Client: The target is a tail assembly chaperone from Atopobiaceae, possibly one domain of it. The binder is an antibody Fv, with residues numbered sequentially along each chain.
Target sequence: MARNEKSDFDKLVEEVGTHDHIVIDDGDGNEYTIRYPRAVVRKMESNGTTIDSVQEELAEGTLHGAEQFVKDFVLPGLKSDQPKMTFDEALELWEAIGDKETLISYMSVLFTQGVRAITGNPITESRMKFRLV
Starting Fv sequences: VH: DVQLQESGPSLVKPSQTLSLTCSVTGDSLTGPFDSWIRKFPGNRLEYMGYVLFIVFKRYNPSLKSRISITRDTSKNQYYLDLNSVTTEDTATYYCANINGEYWGQGTLVTVSA VL: DIVLTQSPATLSVTPGNSVSLSCRASQSVDSRLHWYQQKSHESPRLLIKYASTLESGIPSRFSGSGSGTDFTLSINSVETEDFGMYFCQQNYKGRITFGGGTKLEIK

This is the structural model for those sequences.
Amino acid sequence: MARNEKSDFDKLVEEVGTHDHIVIDDGDGNEYTIRYPRAVVRKMESNGTTIDSVQEELAEGTLHGAEQFVKDFVLPGLKSDQPKMTFDEALELWEAIGDKETLISYMSVLFTQGVRAITGNPITESRMKFRLV
Amino acid sequence: DVQLQESGPSLVKPSQTLSLTCSVTGDSLTGPFDSWIRKFPGNRLEYMGYVLFIVFKRYNPSLKSRISITRDTSKNQYYLDLNSVTTEDTATYYCANINGEYWGQGTLVTVSA
Amino acid sequence: DIVLTQSPATLSVTPGNSVSLSCRASQSVDSRLHWYQQKSHESPRLLIKYASTLESGIPSRFSGSGSGTDFTLSINSVETEDFGMYFCQQNYKGRITFGGGTKLEIK
Repeated sequence: MARNEKSDFDKLVEEVGTHDHIVIDDGDGNEYTIRYPRAVVRKMESNGTTIDSVQEELAEGTLHGAEQFVKDFVLPGLKSDQPKMTFDEALELWEAIGDKETLISYMSVLFTQGVRAITGNPITESRMKFRLV
Repeated sequence: DVQLQESGPSLVKPSQTLSLTCSVTGDSLTGPFDSWIRKFPGNRLEYMGYVLFIVFKRYNPSLKSRISITRDTSKNQYYLDLNSVTTEDTATYYCANINGEYWGQGTLVTVSA
Repeated sequence: DIVLTQSPATLSVTPGNSVSLSCRASQSVDSRLHWYQQKSHESPRLLIKYASTLESGIPSRFSGSGSGTDFTLSINSVETEDFGMYFCQQNYKGRITFGGGTKLEIK
């Protein structure tokens, strides 16, 4: 039985490509940017935030877990370009967004971009070559 | 009112892939309904795993190399694929939301030559 | 993985008597412990969530207690409709596991 060569995550990585941020338009003339530069990711990791910890928060299926997800994952991404963003403001914005599945998927790709650049192959063709000697 | 319904084959041969679908219906969807549980002969329950959004997946370690849970939100469906089945995979399979508030009726899958 | 040990494995009871079922976790799950009932030929039904909160529509003769590692499901004045399997389930940090179950049967 043949199946797709690419995982769902690999398809998302291709879709995100070289983009490094998301713009949210609230429909009232305001725009908000979500970004995960390496400095932000390092701070999030120092506070214990990883893809695994975010998954654990969401899997609780409680108000506490959902709010921790916003505090630990969503808010740091928003504070990158909106440094005065509060948790309550981020939560209000998050509650209003449609298609949260697509948004979370893009955010997860952006959050992991730095690690994948170090451990994986580049999206574009590399001009660098190596050989064993 | 939320309802879950499992569908798929009732008989699978050893070494094949067991593939099941969970269909979700109702007036409102309260979130992803994307976990699978099975009940063995002898009344033992095993939590197989869940998916929350496309990137947050967790599988029972005993199944990790064989299991895949996926979702298609446009169809309100979740899927279970269990590879390389043996007779020990004979069980009643349930889909349920992660909080256990809603369960499908269950579907008996027999693995037999 | 967090192992949940339920005892006794089988409990025989005459209707009208009260019983307690035990669930012990291999490490603390705080209050992230839930109880399910499964009667013959039915899907599991959530009874108690978060150790002690009764799910809507569940009779008040059911109650739960405990936190950390030791949890109890109590049934006051067992009715004939209560016979079947009882499972505890934990969801500490999304690492969901079930206990082995207790069969409640007529004496």
Where does the Fv sit?

Consultant: Mostly on target helices, around D8, I51 to E60 and E101 to S108, with G61 and T62 in an adjoining loop. The middle, L58 and A59, is greasy; D8, E56, E60 and E101 add negative charge around it. In the starting model, CDR-H2 covers much of this surface, CDR-H3 reaches A59 and G61, and the light chain meets E56 to T62. All of this is computed, the structures as well as the verdicts on binding; nothing is measured.

Client: Trial 1 makes the mutation H:Y50T in CDR-H2. In the parent, Y50 packs against the target's A59. What happens?

Consultant: A large predicted loss, so the parent stays. The model cannot place T50 reliably, so its new contacts can't be read. Threonine is much smaller than tyrosine and has no ring, which probably leaves A59 less well covered.

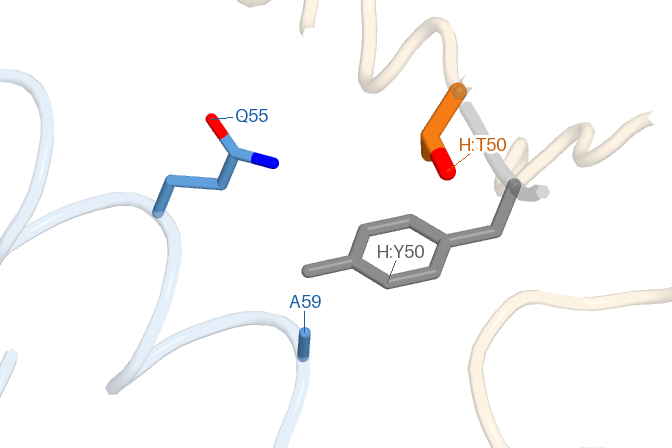
Close-up of H:Y50T, with the old side chain in gray, the new one in orange and the target's Q55 and A59 in blue. The close-ups each come from a single predicted structure, whose polar contacts are dashed; the text counts only contacts that most of the models share.

Client: Trial 2 is H:N99F in CDR-H3. N99 hydrogen-bonds to the backbone of the target's G61 and packs on that residue. How does phenylalanine fare?

Consultant: It brings a predicted gain, and H:N99F joins the parent. The hydrogen bond goes, but F99 packs on both A59 and G61. A large nonpolar ring probably suits this greasy patch better than a small polar side chain. Elsewhere, H:P32 now touches E101 and H:Y50 touches Q55.

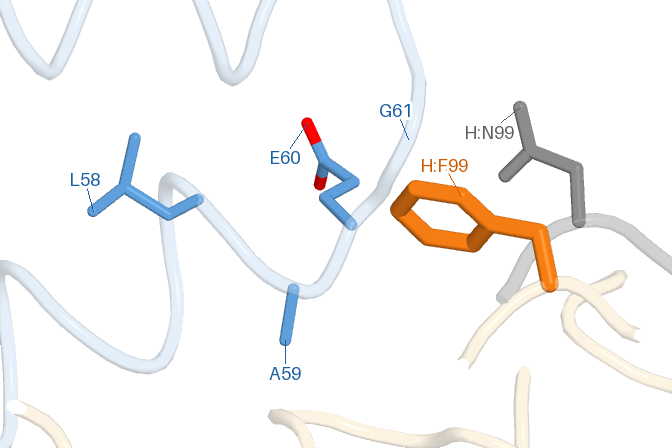
Close-up of H:N99F with the target's L58, A59, E60 and G61.

Client: Trial 3 is H:L52Y, again in CDR-H2. L52 lies against the target's L58 and A59. Does tyrosine work there?

Consultant: No, this is a large predicted loss, and the parent is unchanged. Y52 keeps L58 but gives up A59, and H:I98 loses its own contact with A59. The bulkier, more polar side chain may fit this small nonpolar spot poorly.

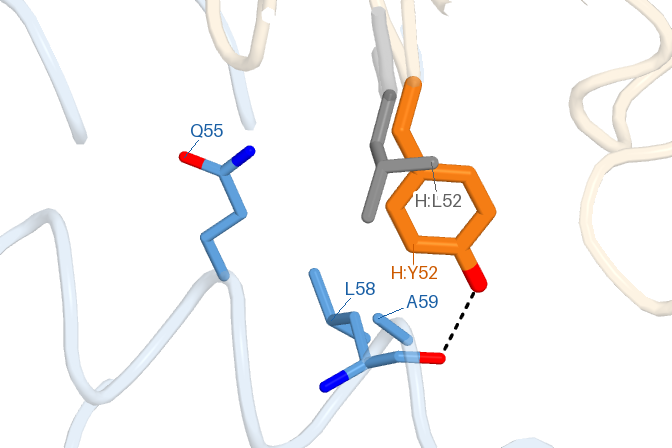
Close-up of H:L52Y with the target's Q55, L58 and A59.

Client: Trial 4 joins two CDR-H2 mutations, H:F56Y/R58S. F56 packs across the target's I51, V54, Q55, L58 and I104, while R58 forms a salt bridge with D52. What is the result?

Consultant: A plain predicted loss; the parent stays. Y56 keeps most of its packing and gains a hydrogen bond to S108, but loses I104. S58 has no salt bridge and only grazes Q55. Serine is too short and uncharged to replace arginine's contact, though the trial cannot say which mutation does the harm.

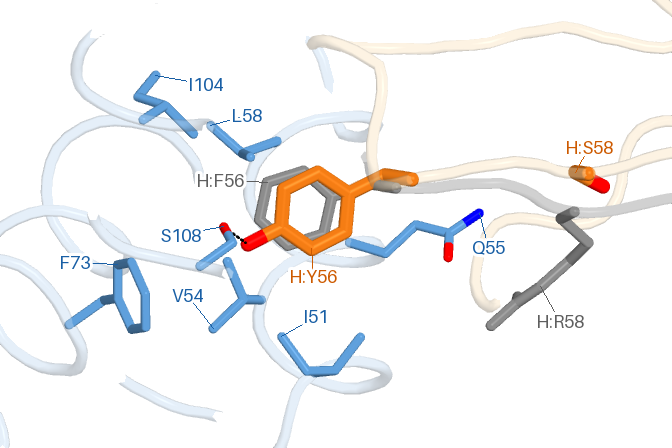
Close-up of H:F56Y/R58S with the target's I51, V54, Q55, L58, F73, I104 and S108.

Client: Trial 5 turns to CDR-L3 with L:G94K. G94 makes only slight contact with the target's A59, and acidic D52 is nearby. Does lysine help?

Consultant: It gives a large predicted loss, despite a new salt bridge between K94 and D52, so the parent stays. Meanwhile L:N91 loses its hydrogen bond to the backbone of A59. Putting a long, charged side chain where there was none may disturb the neighboring contacts more than the salt bridge repays.

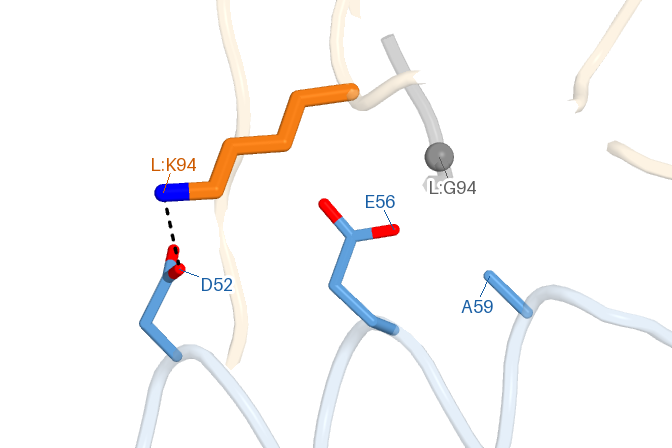
Close-up of L:G94K with the target's D52, E56 and A59.

Client: Trial 6 pairs L:R32L in CDR-L1 with L:E55L in CDR-L2. R32 packs on the target's E60 and forms a salt bridge with it; E55 has no steady target contact. What follows?

Consultant: A predicted gain, and both mutations enter the parent. L32 still packs on E60 without the salt bridge, and L55 touches nothing steadily. L:N91 gains a hydrogen bond to the backbone of E60, yet H:R58 loses its salt bridge with D52. The contacts do not clearly explain the gain, and the two mutations are not separated.

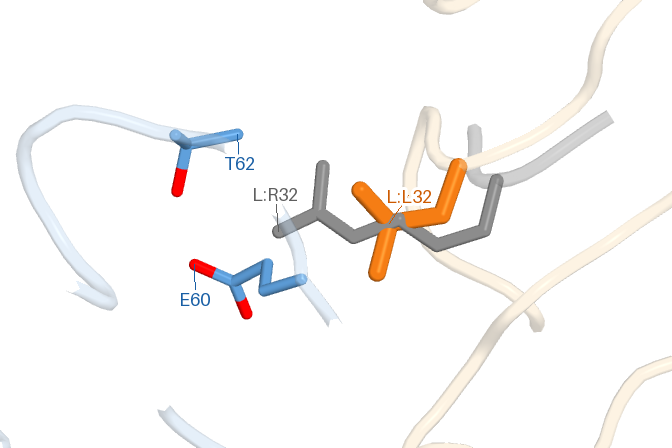
Close-up of L:R32L with the target's E60 and T62.

Client: Trial 7 returns to H:L52Y, now with L:Y92L/I96F in CDR-L3. L52 currently packs on the target's Q55, L58 and A59; neither Y92 nor I96 has a steady target contact. Does the combination change anything?

Consultant: There is virtually no predicted change, so the parent stays. Y52 keeps only L58, and L92 remains without contact, but F96 packs on A59. H:R58 also regains its salt bridge with D52. The aromatic F96 may make up for some of what Y52 gives away, though the combination cannot prove it.

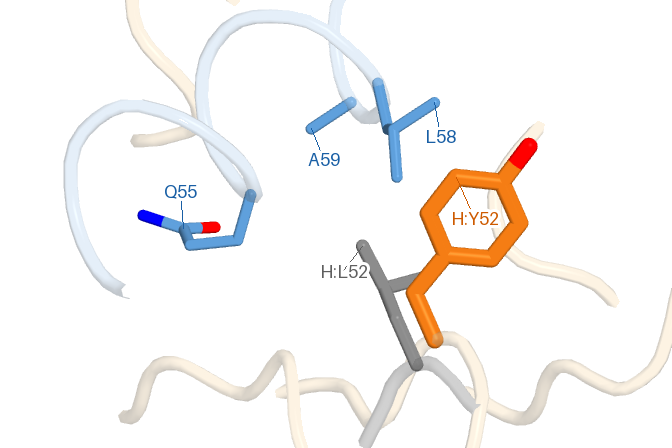
Close-up of H:L52Y, from the trial that also carries L:Y92L/I96F, with the target's Q55, L58 and A59.

Client: Trial 8 tests the same heavy-chain position with H:L52P, against a parent that still has L52. What does proline do?

Consultant: It causes a large predicted loss, and the parent holds. P52 touches only Q55, leaving L58 and A59. H:F33 moves onto those two residues, but H:F56 loses L58 and L:N91 loses its bond to the E60 backbone. Proline is smaller than leucine and stiffens the backbone, which may upset the loop.

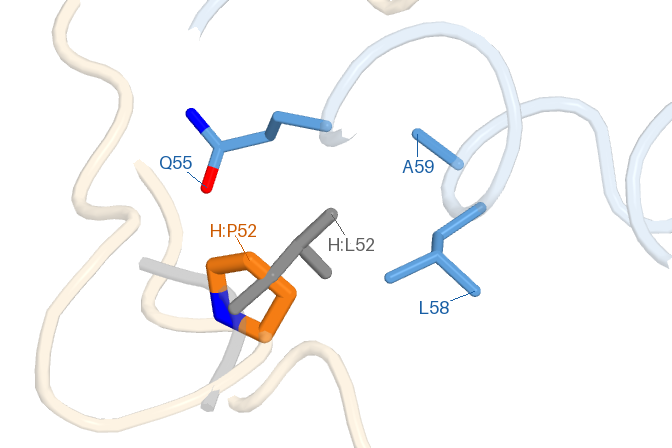
Close-up of H:L52P with the target's Q55, L58 and A59.

Client: Trial 9 combines H:R58Y in CDR-H2, H:I98L in CDR-H3 and L:I96F in CDR-L3. R58 packs on the target's Q55, I98 packs on A59, and I96 has no steady contact. How do they do together?

Consultant: Together they give a predicted gain, and all three enter the parent. Y58 and L98 keep only faint contact with Q55 and A59, whereas F96 now packs on A59. That added aromatic contact is a plausible source of the gain, but no trial isolates it.

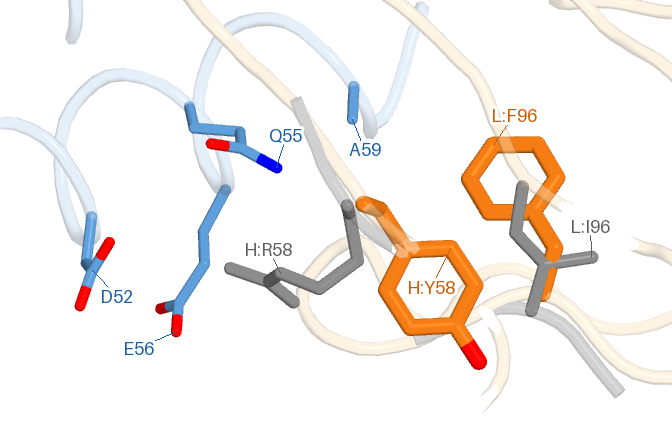
Close-up of H:R58Y and L:I96F with the target's D52, Q55, E56 and A59.

Client: Trial 10 is L:Y92L alone, in CDR-L3. Y92 has no steady contact with the target. Does its identity matter?

Consultant: Hardly: there is no real predicted change, and the parent keeps Y92. L92 also makes no steady contact. Two heavy-chain contacts fade, H:I54 with E101 and H:F56 with I104, without a clear effect on the outcome. A position that does not touch the target probably has little direct say.

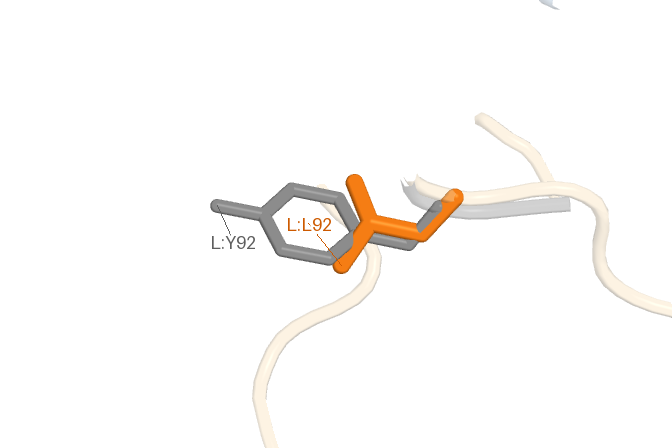
Close-up of L:Y92L, with no target residue close enough to be drawn.

Client: Trial 11 is H:Y50K. In the current parent, Y50 hydrogen-bonds to the target's Q55. Can lysine take over?

Consultant: Not well enough: a plain predicted loss, and the parent stays. K50 keeps the hydrogen bond and also packs on Q55, while L:R95 gains salt bridges with D52 and E56. Against that, H:K57 loses its backbone hydrogen bond to Q55. Lysine has no aromatic ring, which may be what this position misses.

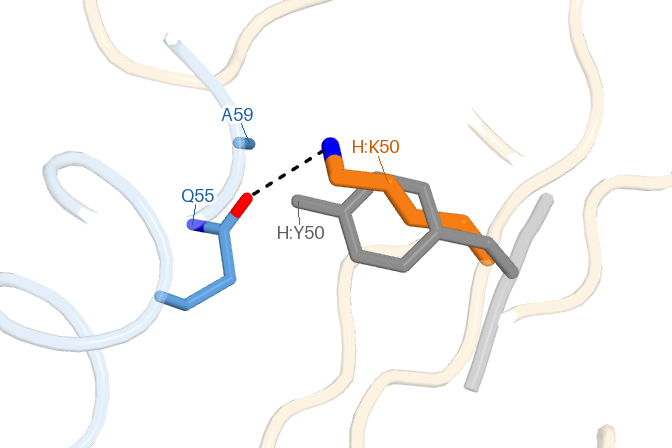
Close-up of H:Y50K with the target's Q55 and A59.

Client: Trial 12 joins H:F99G in CDR-H3 with L:L32W in CDR-L1. F99 packs on the target's A59, E60 and G61; L32 packs on E60. What is the effect?

Consultant: A large predicted loss, so neither mutation is kept. G99 has no steady target contact, while W32 still packs on E60. Glycine has no side chain to fill the space of the phenylalanine ring, a likely part of the loss, but the tryptophan's share is unknown.

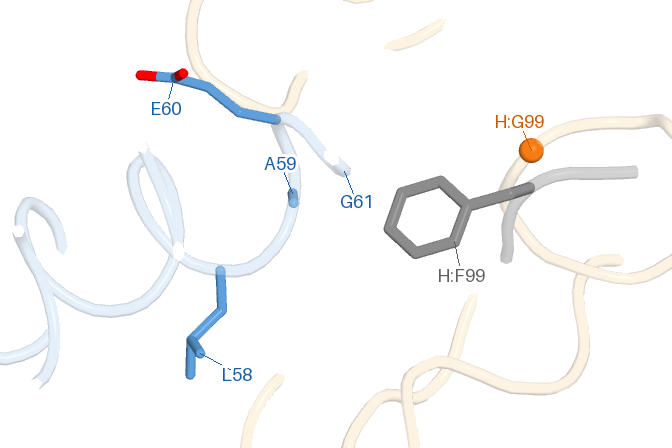
Close-up of H:F99G, from the trial that also carries L:L32W, with the target's L58, A59, E60 and G61.

Client: Trial 13 makes H:Y50G/L52W in CDR-H2. Y50 hydrogen-bonds to the target's Q55, and L52 packs on L58 and A59. Can a larger residue at 52 cover for a smaller one at 50?

Consultant: Apparently not; this is a large predicted loss, and the parent stands. G50 touches nothing steadily. W52 reaches Q55 and A59 but leaves L58, and H:F99 loses A59. Glycine cannot supply tyrosine's ring or hydrogen bond, though the trial does not divide the blame.

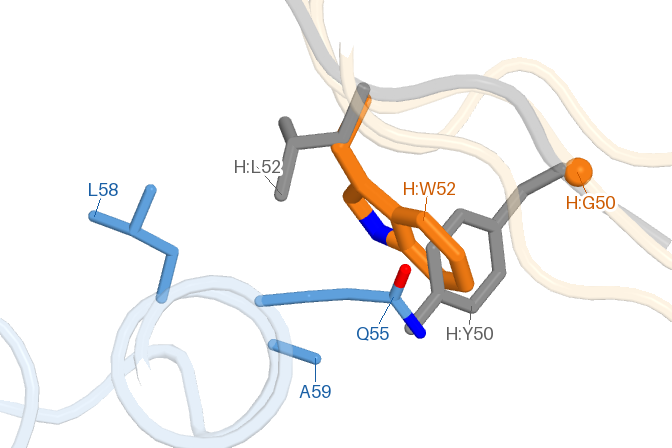
Close-up of H:Y50G/L52W with the target's Q55, L58 and A59.

Client: Trial 14 is H:F33S in CDR-H1. F33 has no steady target contact in the parent. Does serine make a difference?

Consultant: Yes, a predicted gain, and H:F33S enters the parent. S33 does not touch the target either, but H:P32 regains E101 and H:V55 gains S105. Serine is smaller and more polar, which may ease the packing nearby; the contacts alone do not settle it.

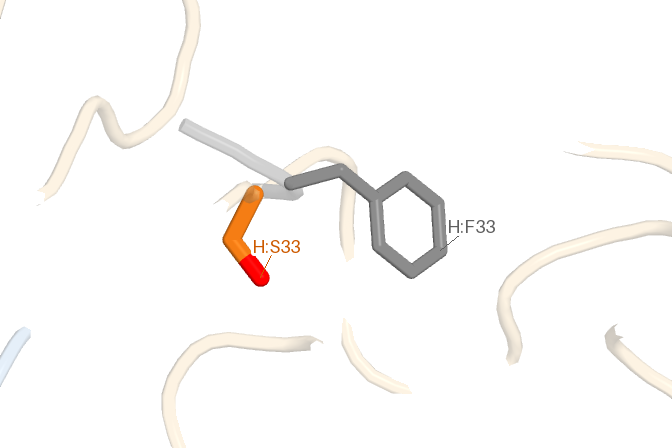
Close-up of H:F33S, with no target residue close enough to be drawn.

Client: Which design is best overall?

Consultant: The parent after trial 14, a large predicted gain over the starting Fv. It carries H:F33S/R58Y/I98L/N99F and L:R32L/E55L/I96F.
Final Fv sequences: VH: DVQLQESGPSLVKPSQTLSLTCSVTGDSLTGPSDSWIRKFPGNRLEYMGYVLFIVFKYYNPSLKSRISITRDTSKNQYYLDLNSVTTEDTATYYCANLFGEYWGQGTLVTVSA VL: DIVLTQSPATLSVTPGNSVSLSCRASQSVDSLLHWYQQKSHESPRLLIKYASTLLSGIPSRFSGSGSGTDFTLSINSVETEDFGMYFCQQNYKGRFTFGGGTKLEIK

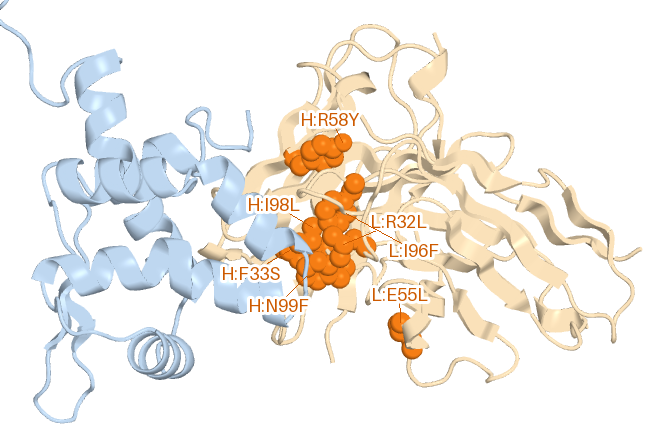
The whole final complex, with the target in pale blue, the binder in pale orange and the side chains that differ from the start as orange spheres.

Client: What does this target want from a binder?

Consultant: The predictions favor a nonpolar and aromatic core over L58 and A59, carried mainly by the heavy chain. H:50 favors tyrosine: threonine and lysine each lose alone, and glycine loses alongside L52W. H:52 favors leucine: tyrosine and proline each lose alone, although tyrosine breaks even when L:Y92L/I96F comes with it. H:99 favors phenylalanine over asparagine, and glycine there should be avoided, with the caveat that it was tried only alongside L:L32W.

H:56 seems well served by phenylalanine, which spans I51 to I104, but its tyrosine variant came only with R58S. On the light chain, leucine at L:32 and phenylalanine at L:96 both belong to combinations with predicted gains, so their own shares remain open. Lysine at L:94 is best avoided.

Charge needs judgment. In the final model, H:K57 pairs with D8 and H:R71 with E101, and keeping them is sensible, though neither was varied. But a new salt bridge does not guarantee a predicted gain, as L:G94K shows, and losing one need not bring a loss, as L:R32L/E55L shows. The predictions favor protecting the greasy center first, then adding charge at the edges where it leaves that packing intact.